Reshaping a minibinder against an iron-sulfur cluster assembly protein

The starting design was a 65-residue minibinder that laid the edge of its sheet along a strand of the target, the iron-sulfur cluster assembly accessory protein from Mariprofundus.

Target sequence: MDRQIDIELTEAAIARVHKLVSDAGKAGLSLAVRPAGCSGLEYVMDLADAAKESDLVQSYDGFDLYVDAESYASALTGLKLDFQQDALSSAFVYHNPNQEGACGCGESFSVK

Starting binder: PIEIISAAEFRARYGEAMDQLAQYVGEDKDGNRRFLFRYYDGDRSYTVRFWFDKDGNAHFREEEN

Backbone model:
């Protein structure tokens, strides 16, 4: 048996994703990165019906996490995904050990 | 172009979509906490990038993907 994906979802993130996939009738959460304009990366998160052929899959109670394998190797290994809520907003939050800093625009990040 | 409206107006316009997959992107050089979410309207999809100022008004830009 090969190792599980080295990405952690907090209890808050798990609960939020479970609700979202259930309400939308989806199967799981898709996670990848793509190039962004400040010479860095941008997270791509979406609800999905199935894994893509190249996805790594990690099962949770009530949904699957689908992780683009290239993104995982280059940028997402060791990621901790959290969900935070305050009076004005609720949002997923990335704690990524690969990240060296954010672009001054606040819209992208770079990796080590 | 950036639009500016109250938090209440922003939530009235986008609240359902914002409550799904809003993501914290990071802090800009002025200290603003930046967020985004996506939504779909038929075959079209949009990205809304936003932040709230100290007075609670939403600053946002909507772009079709």
């Amino acid at each position: 048996m090969d190792r599980q994906i080295d990405i952690e979802l907090t209890e808050a993130a798990i609960a939020r994703v479970h609700k979202l996939v259930s309400d939308a009738g989806k199967a799981g959460l898709s996670l990848a990165v793509r190039p962004a304009g400040c010479s860095g990366l941008e997270y791509v998160m979406d609800l999905a019906d199935a894994a893509k052929e190249s996805d790594l899959v990690q099962s949770y109670d009530g949904f699957d996490l689908y992780v683009d394998a290239e993104s995982y190797a280059s940028a997402l290994t060791g990621l901790k995904l959290d969900f935070q809520q305050d009076a004005l907003s609720s949002a997923f939050v990335y704690h990524n050990p690969n990240q060296e800093g954010a672009c001054g625009c606040g819209e992208s990040f770079s990796v080590k | 172009p950036i639009e500016i409206i109250s938090a209440a107006e922003f939530r009235a316009r986008y609240g359902e979509a914002m409550d799904q997959l809003a993501q914290y992107v990071g802090e800009d050089k002025d200290g603003n906490r930046r967020f985004l979410f996506r939504y779909y309207d038929g075959d079209r999809s949009y990205t809304v990038r936003f932040w709230f100022d100290k007075d609670g008004n939403a600053h946002f830009r909507e772009e079709e993907n």

Binder A22 and Y24 made backbone hydrogen bonds with target F92, while binder L21 nestled against target M45, D46 and F92. Binder R38 and R49 formed salt bridges with target E42, as did binder R34 and R61 with target E107. All structures here were modeled, so every effect on binding is a prediction rather than a measurement.

Round 1 tried A22->V/Q23->D, which was expected to help. Both positions kept their target partners, A91 and F92 for valine and Y94 for aspartate. Nearby, binder L21 reached target L29, and binder R38 gained contact with target V44 and a hydrogen bond to the Y43 backbone. Valine favors an extended backbone and may have steadied the strand pairing, though neither swap was tested alone. This became the current lead.

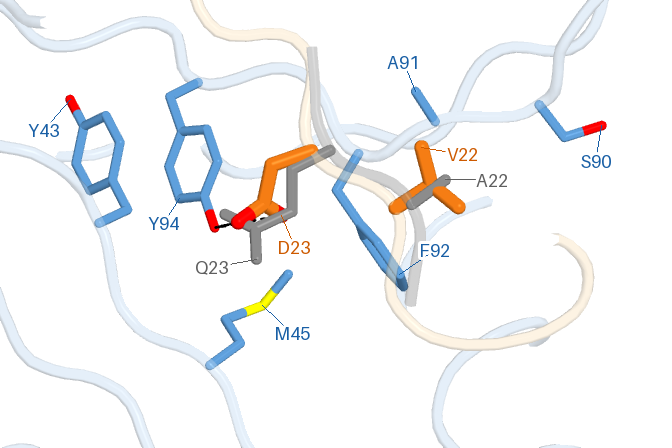
A22->V/Q23->D near target A91, F92 and Y94, with old side chains gray, new ones orange and target residues blue. Only one of the repeated predictions is pictured each time, with dashes for its possible hydrogen bonds; only those that persist from model to model count as bonds in the text.

In round 2, V22->A/F35->Y/W51->F was expected to hurt badly. Binder Y35 added a hydrogen bond to target S89, but binder L21 lost target L29, D46 and L47. The new bond apparently could not repay that lost packing. Binder position 51 had no lasting target contact with either ring, and the lead stood.

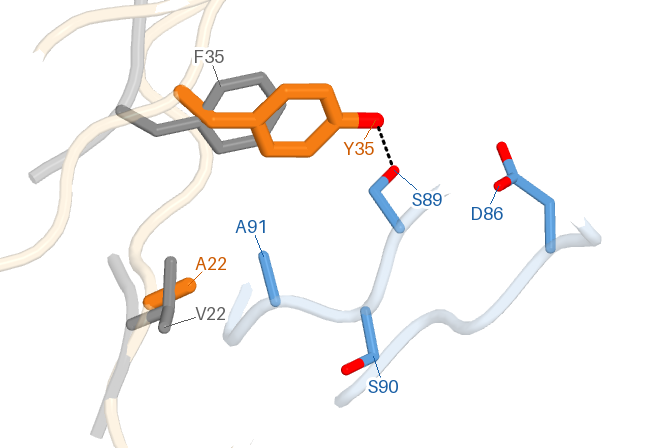
V22->A/F35->Y beside target S89, S90 and A91.

Round 3 brought Q20->Y/D28->Q, a pair expected to hurt. Tyrosine touched target L47 but gave up glutamine's contact with target L20, while binder position 28 still only grazed the target's G104 to G106 loop. Binder L21, K29 and R34 also lost contacts. Leaving the target's helix may have contributed, and the pair was dropped.

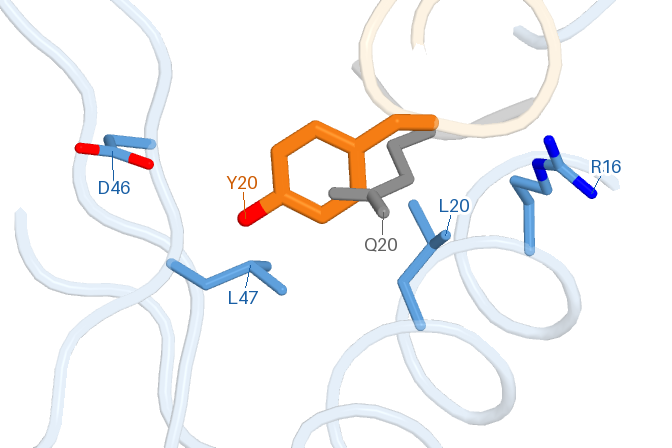
Q20->Y among target R16, L20, D46 and L47.

V22->F/Y40->R, in round 4, was expected to hurt severely and was discarded. The binder could not be placed reliably, leaving only the old contacts as clues. A phenyl ring may have been too bulky where valine met target A91, and arginine may not have replaced tyrosine's hydrogen bond to target D46.

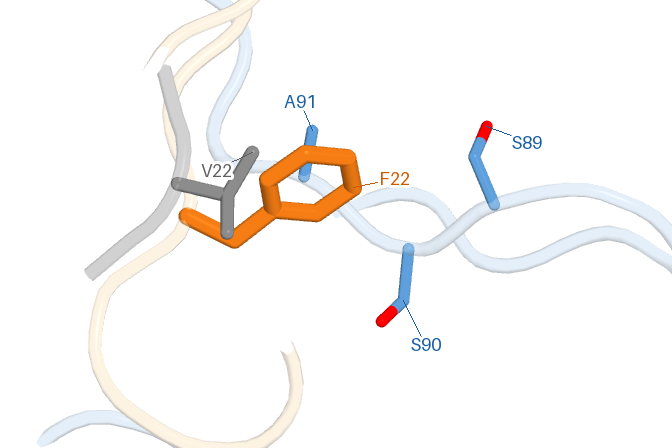
V22->F next to target S89, S90 and A91.

Round 5 tested R38->E/T47->V, which was expected to hurt greatly and gave no trustworthy complex. Binder R38 had paired with target E42, so glutamate would plausibly turn attraction into repulsion. Binder T47 had only brushed target R34. Neither swap was kept.

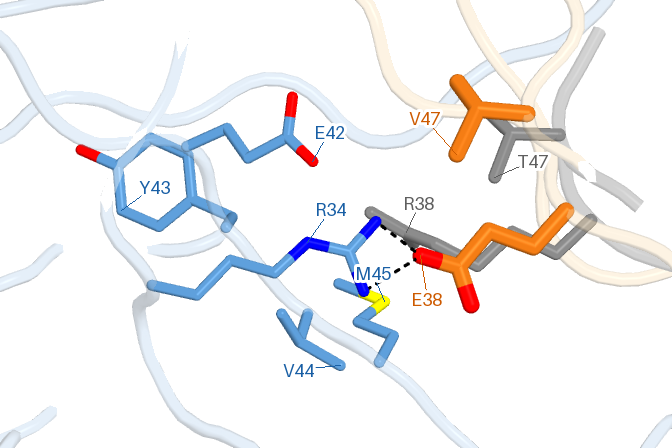
R38->E/T47->V with target R34, E42 and Y43.

For round 6, the swaps were R11->Y/V22->L, and they were expected to hurt considerably. Tyrosine preserved arginine's hydrogen bond to the target L88 backbone but lost the packing there. Leucine retained valine's contacts, yet binder Q20, L21 and K29 parted from target L20, L29 and G104, respectively. The binder may have shifted to fit the new shapes, and the lead was unchanged.

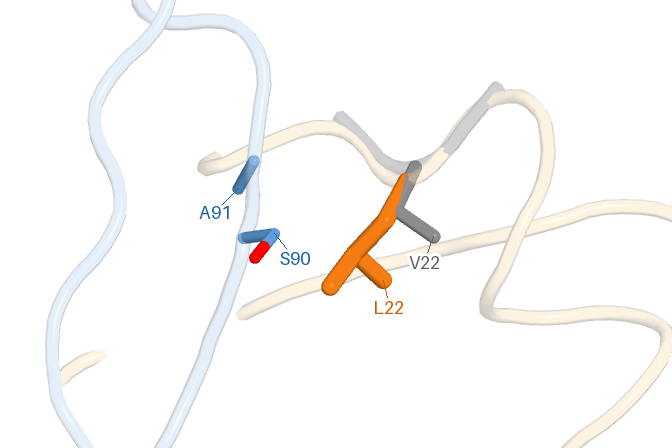
V22->L alongside target S90 and A91.

Round 7 combined D19->P/R49->M, expected to hurt heavily, and the variant was set aside with its placement uncertain. Binder D19 had hydrogen-bonded through its backbone to target R16, and proline may have distorted that stretch of helix. Methionine, being uncharged, could not reproduce binder R49's salt bridge with target E42.

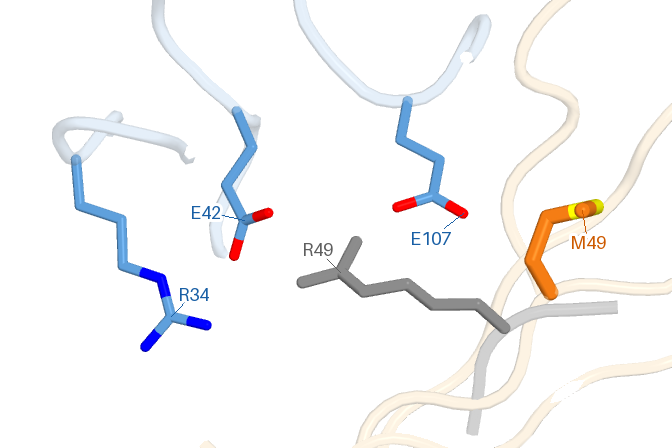
R49->M near target R34, E42 and E107.

With F35->L/F52->V, round 8 was expected to hurt a great deal. Leucine merely skimmed target A91, where the ring had rested. Valine still met target L88, but binder R11 stopped packing there. The smaller side chains probably covered this surface less well, and both phenylalanines stayed.

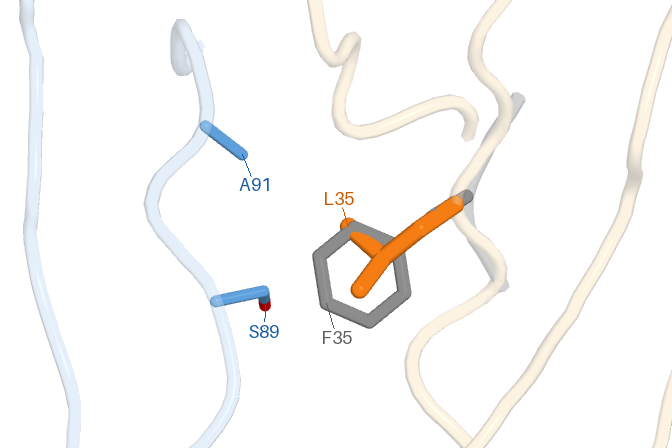
F35->L facing target S89 and A91.

Round 9 introduced Q20->K/V22->R, which was expected to hurt sharply and was rejected. No dependable arrangement emerged. The replaced residues had lain against target L20 and A91, nonpolar side chains that probably offered little to long, positively charged partners.

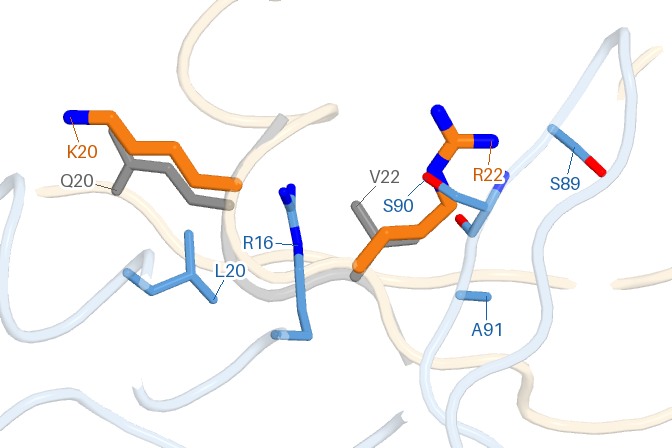
Q20->K/V22->R with target R16, L20, S90 and A91.

In round 10, Q20->F/D55->N/G56->L was expected to help. Phenylalanine kept target L20 and added L47, and binder L56 reached target L88, which glycine had not. Binder position 55 remained out of steady contact. The added hydrophobic packing seemingly outweighed the loss of binder L21, K29 and R34 contacts with target L29, G104 and G106. Round 3 had shared those losses, suggesting they alone did not explain its result. This variant became the current lead.

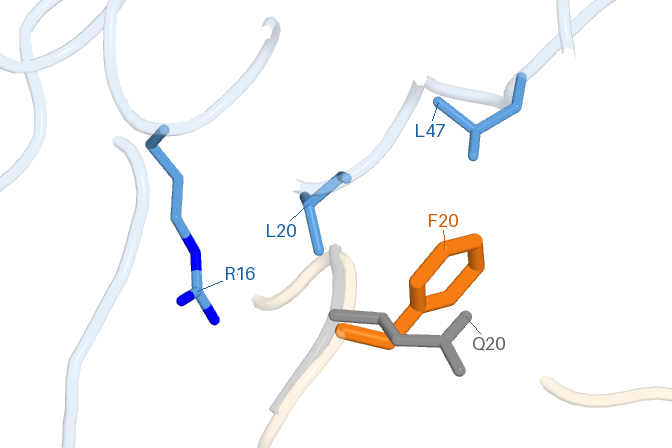
Q20->F beside target R16, L20 and L47.

Round 11 made L21->S/Y24->Q/D28->H, a set expected to hurt badly, and the model found no convincing fit. Binder L21 had sat among target L20, M45, D46, L47 and F92, a patch that small, polar serine was unlikely to fill. Glutamine also removed the ring lying on target V93, whereas binder D28 had been marginal. The lead held.

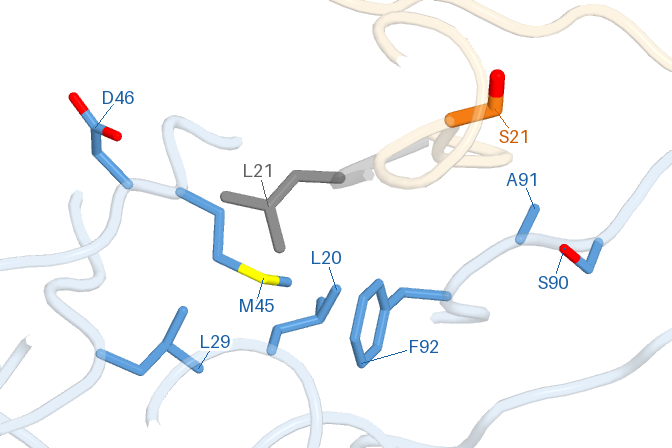
L21->S, overlaid on the earlier design's pose, among target L20, M45, D46 and F92.

R11->E/R38->P followed in round 12 and was expected to hurt severely. With no credible complex to inspect, the likely explanation was that proline disrupted a binder strand while removing the salt bridge to target E42. Binder R11's hydrogen bond to the target L88 backbone may also have gone. Both arginines were retained.

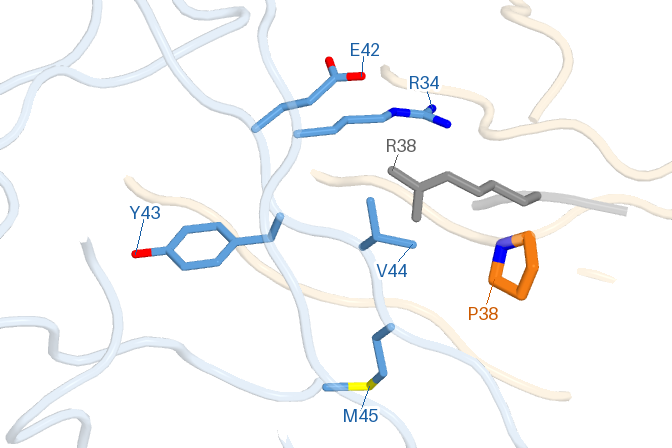
R38->P near target E42, Y43 and V44.

Round 13 paired D19->T/F35->A, which was expected to hurt greatly and left the binding geometry unresolved. Alanine removed the ring that had covered target A91, and threonine, a weak helix former, may have disturbed the backbone bond to target R16. Neither was carried forward.

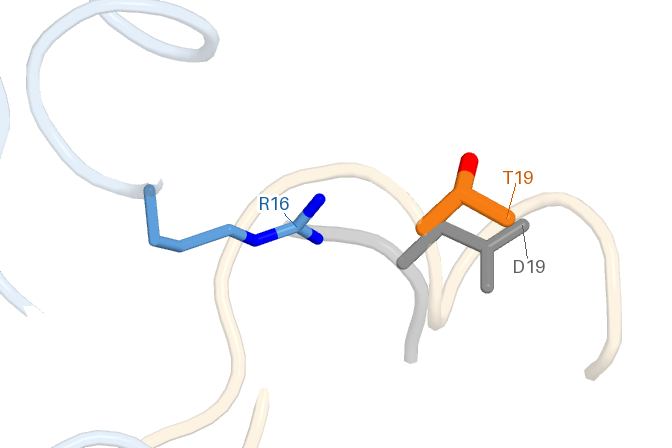
D19->T next to target R16.

The swaps of round 14, F20->Q/Y24->F/W51->F, were expected to hurt. Glutamine held target L20 but lost L47. Binder F24 kept tyrosine's contacts with target F92 and V93, and binder position 51 again had no stable partner. This fitted a benefit from the ring at binder position 20 without isolating it, and the lead remained.

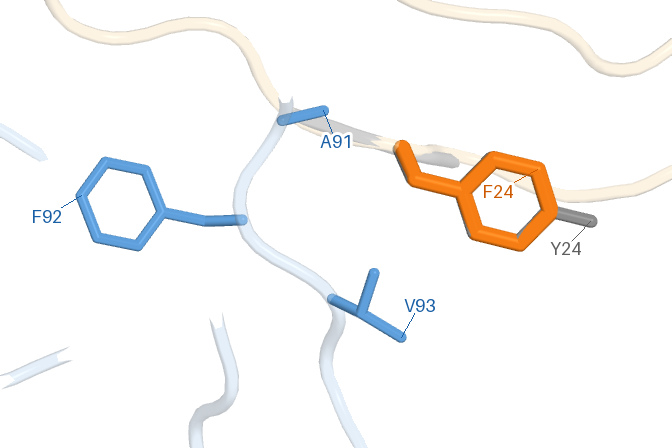
Y24->F alongside target A91, F92 and V93.

Round 15 tested V25->I/F50->Y, which was expected to help. Isoleucine leaned on target E107 as valine had, and neither ring at binder position 50 made steady target contact. Binder F35 gained packing against target S89, perhaps through a small adjustment of the sheet, but the contacts explained little else. Both swaps entered the current lead.

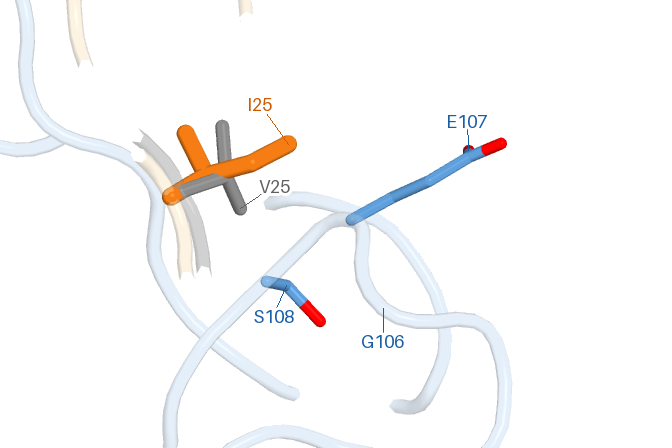
V25->I with target G106, E107 and S108.

In round 16, R11->M/D19->E/R34->H was expected to hurt substantially and was not adopted. Histidine packed against target G106, which arginine had only grazed, and glutamate kept the backbone bond to target R16. However, target L88 lost both its faint contact with binder position 11 and its packing with binder L56, a possible source of the decline.

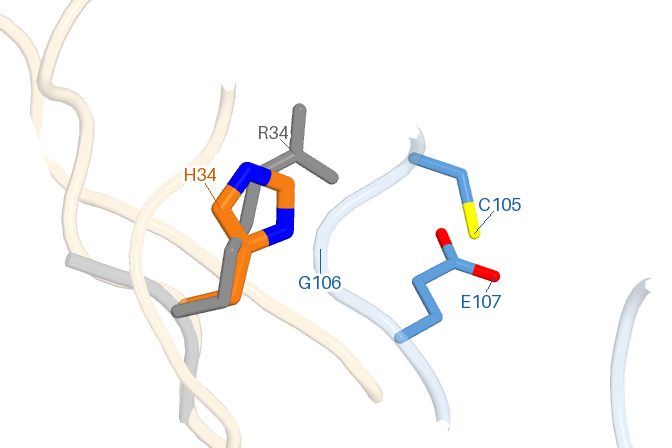
Binder R34->H near target C105, G106 and E107.

The best design overall came from round 15 and carried Q20->F/A22->V/Q23->D/V25->I/F50->Y/D55->N/G56->L. It was predicted to be far better than the starting binder, with a confidently modeled interface.

Final binder: PIEIISAAEFRARYGEAMDFLVDYIGEDKDGNRRFLFRYYDGDRSYTVRYWFDKNLNAHFREEEN

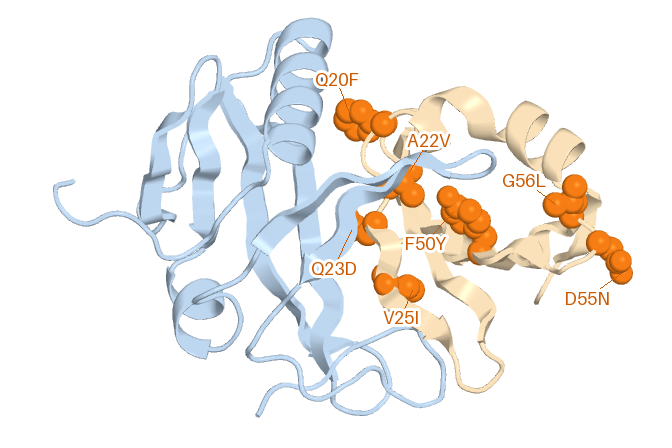
The whole final complex, with the target pale blue, the binder pale orange and side chains changed from the start as orange spheres.

The predictions favored a binder that paired its backbone at positions 22 and 24 with target F92 and surrounded that pairing with hydrophobic packing. On the binder, that meant phenylalanine at 20 spanning target L20 and L47, leucine at 21 against target M45 and F92, and compact valine at 22. It also meant an aromatic ring at 24 over target V93, phenylalanine at 35 over target S89 and A91, and phenylalanine at 52 with leucine at 56 against target L88.

The favored polar contacts joined binder R38 and R49 to target E42, binder R61 to target E107, and binder R33 to target D86. Binder D19, D23 and Y40 supplied hydrogen bonds to target R16, Y94 and D46, respectively.

The predictions disfavored designs that enlarged binder position 22, shrank 21 or 35, put proline in the contacting helix or strand, or removed the positive charges facing target E42. Because every swap came with others, each of these preferences remained an inference.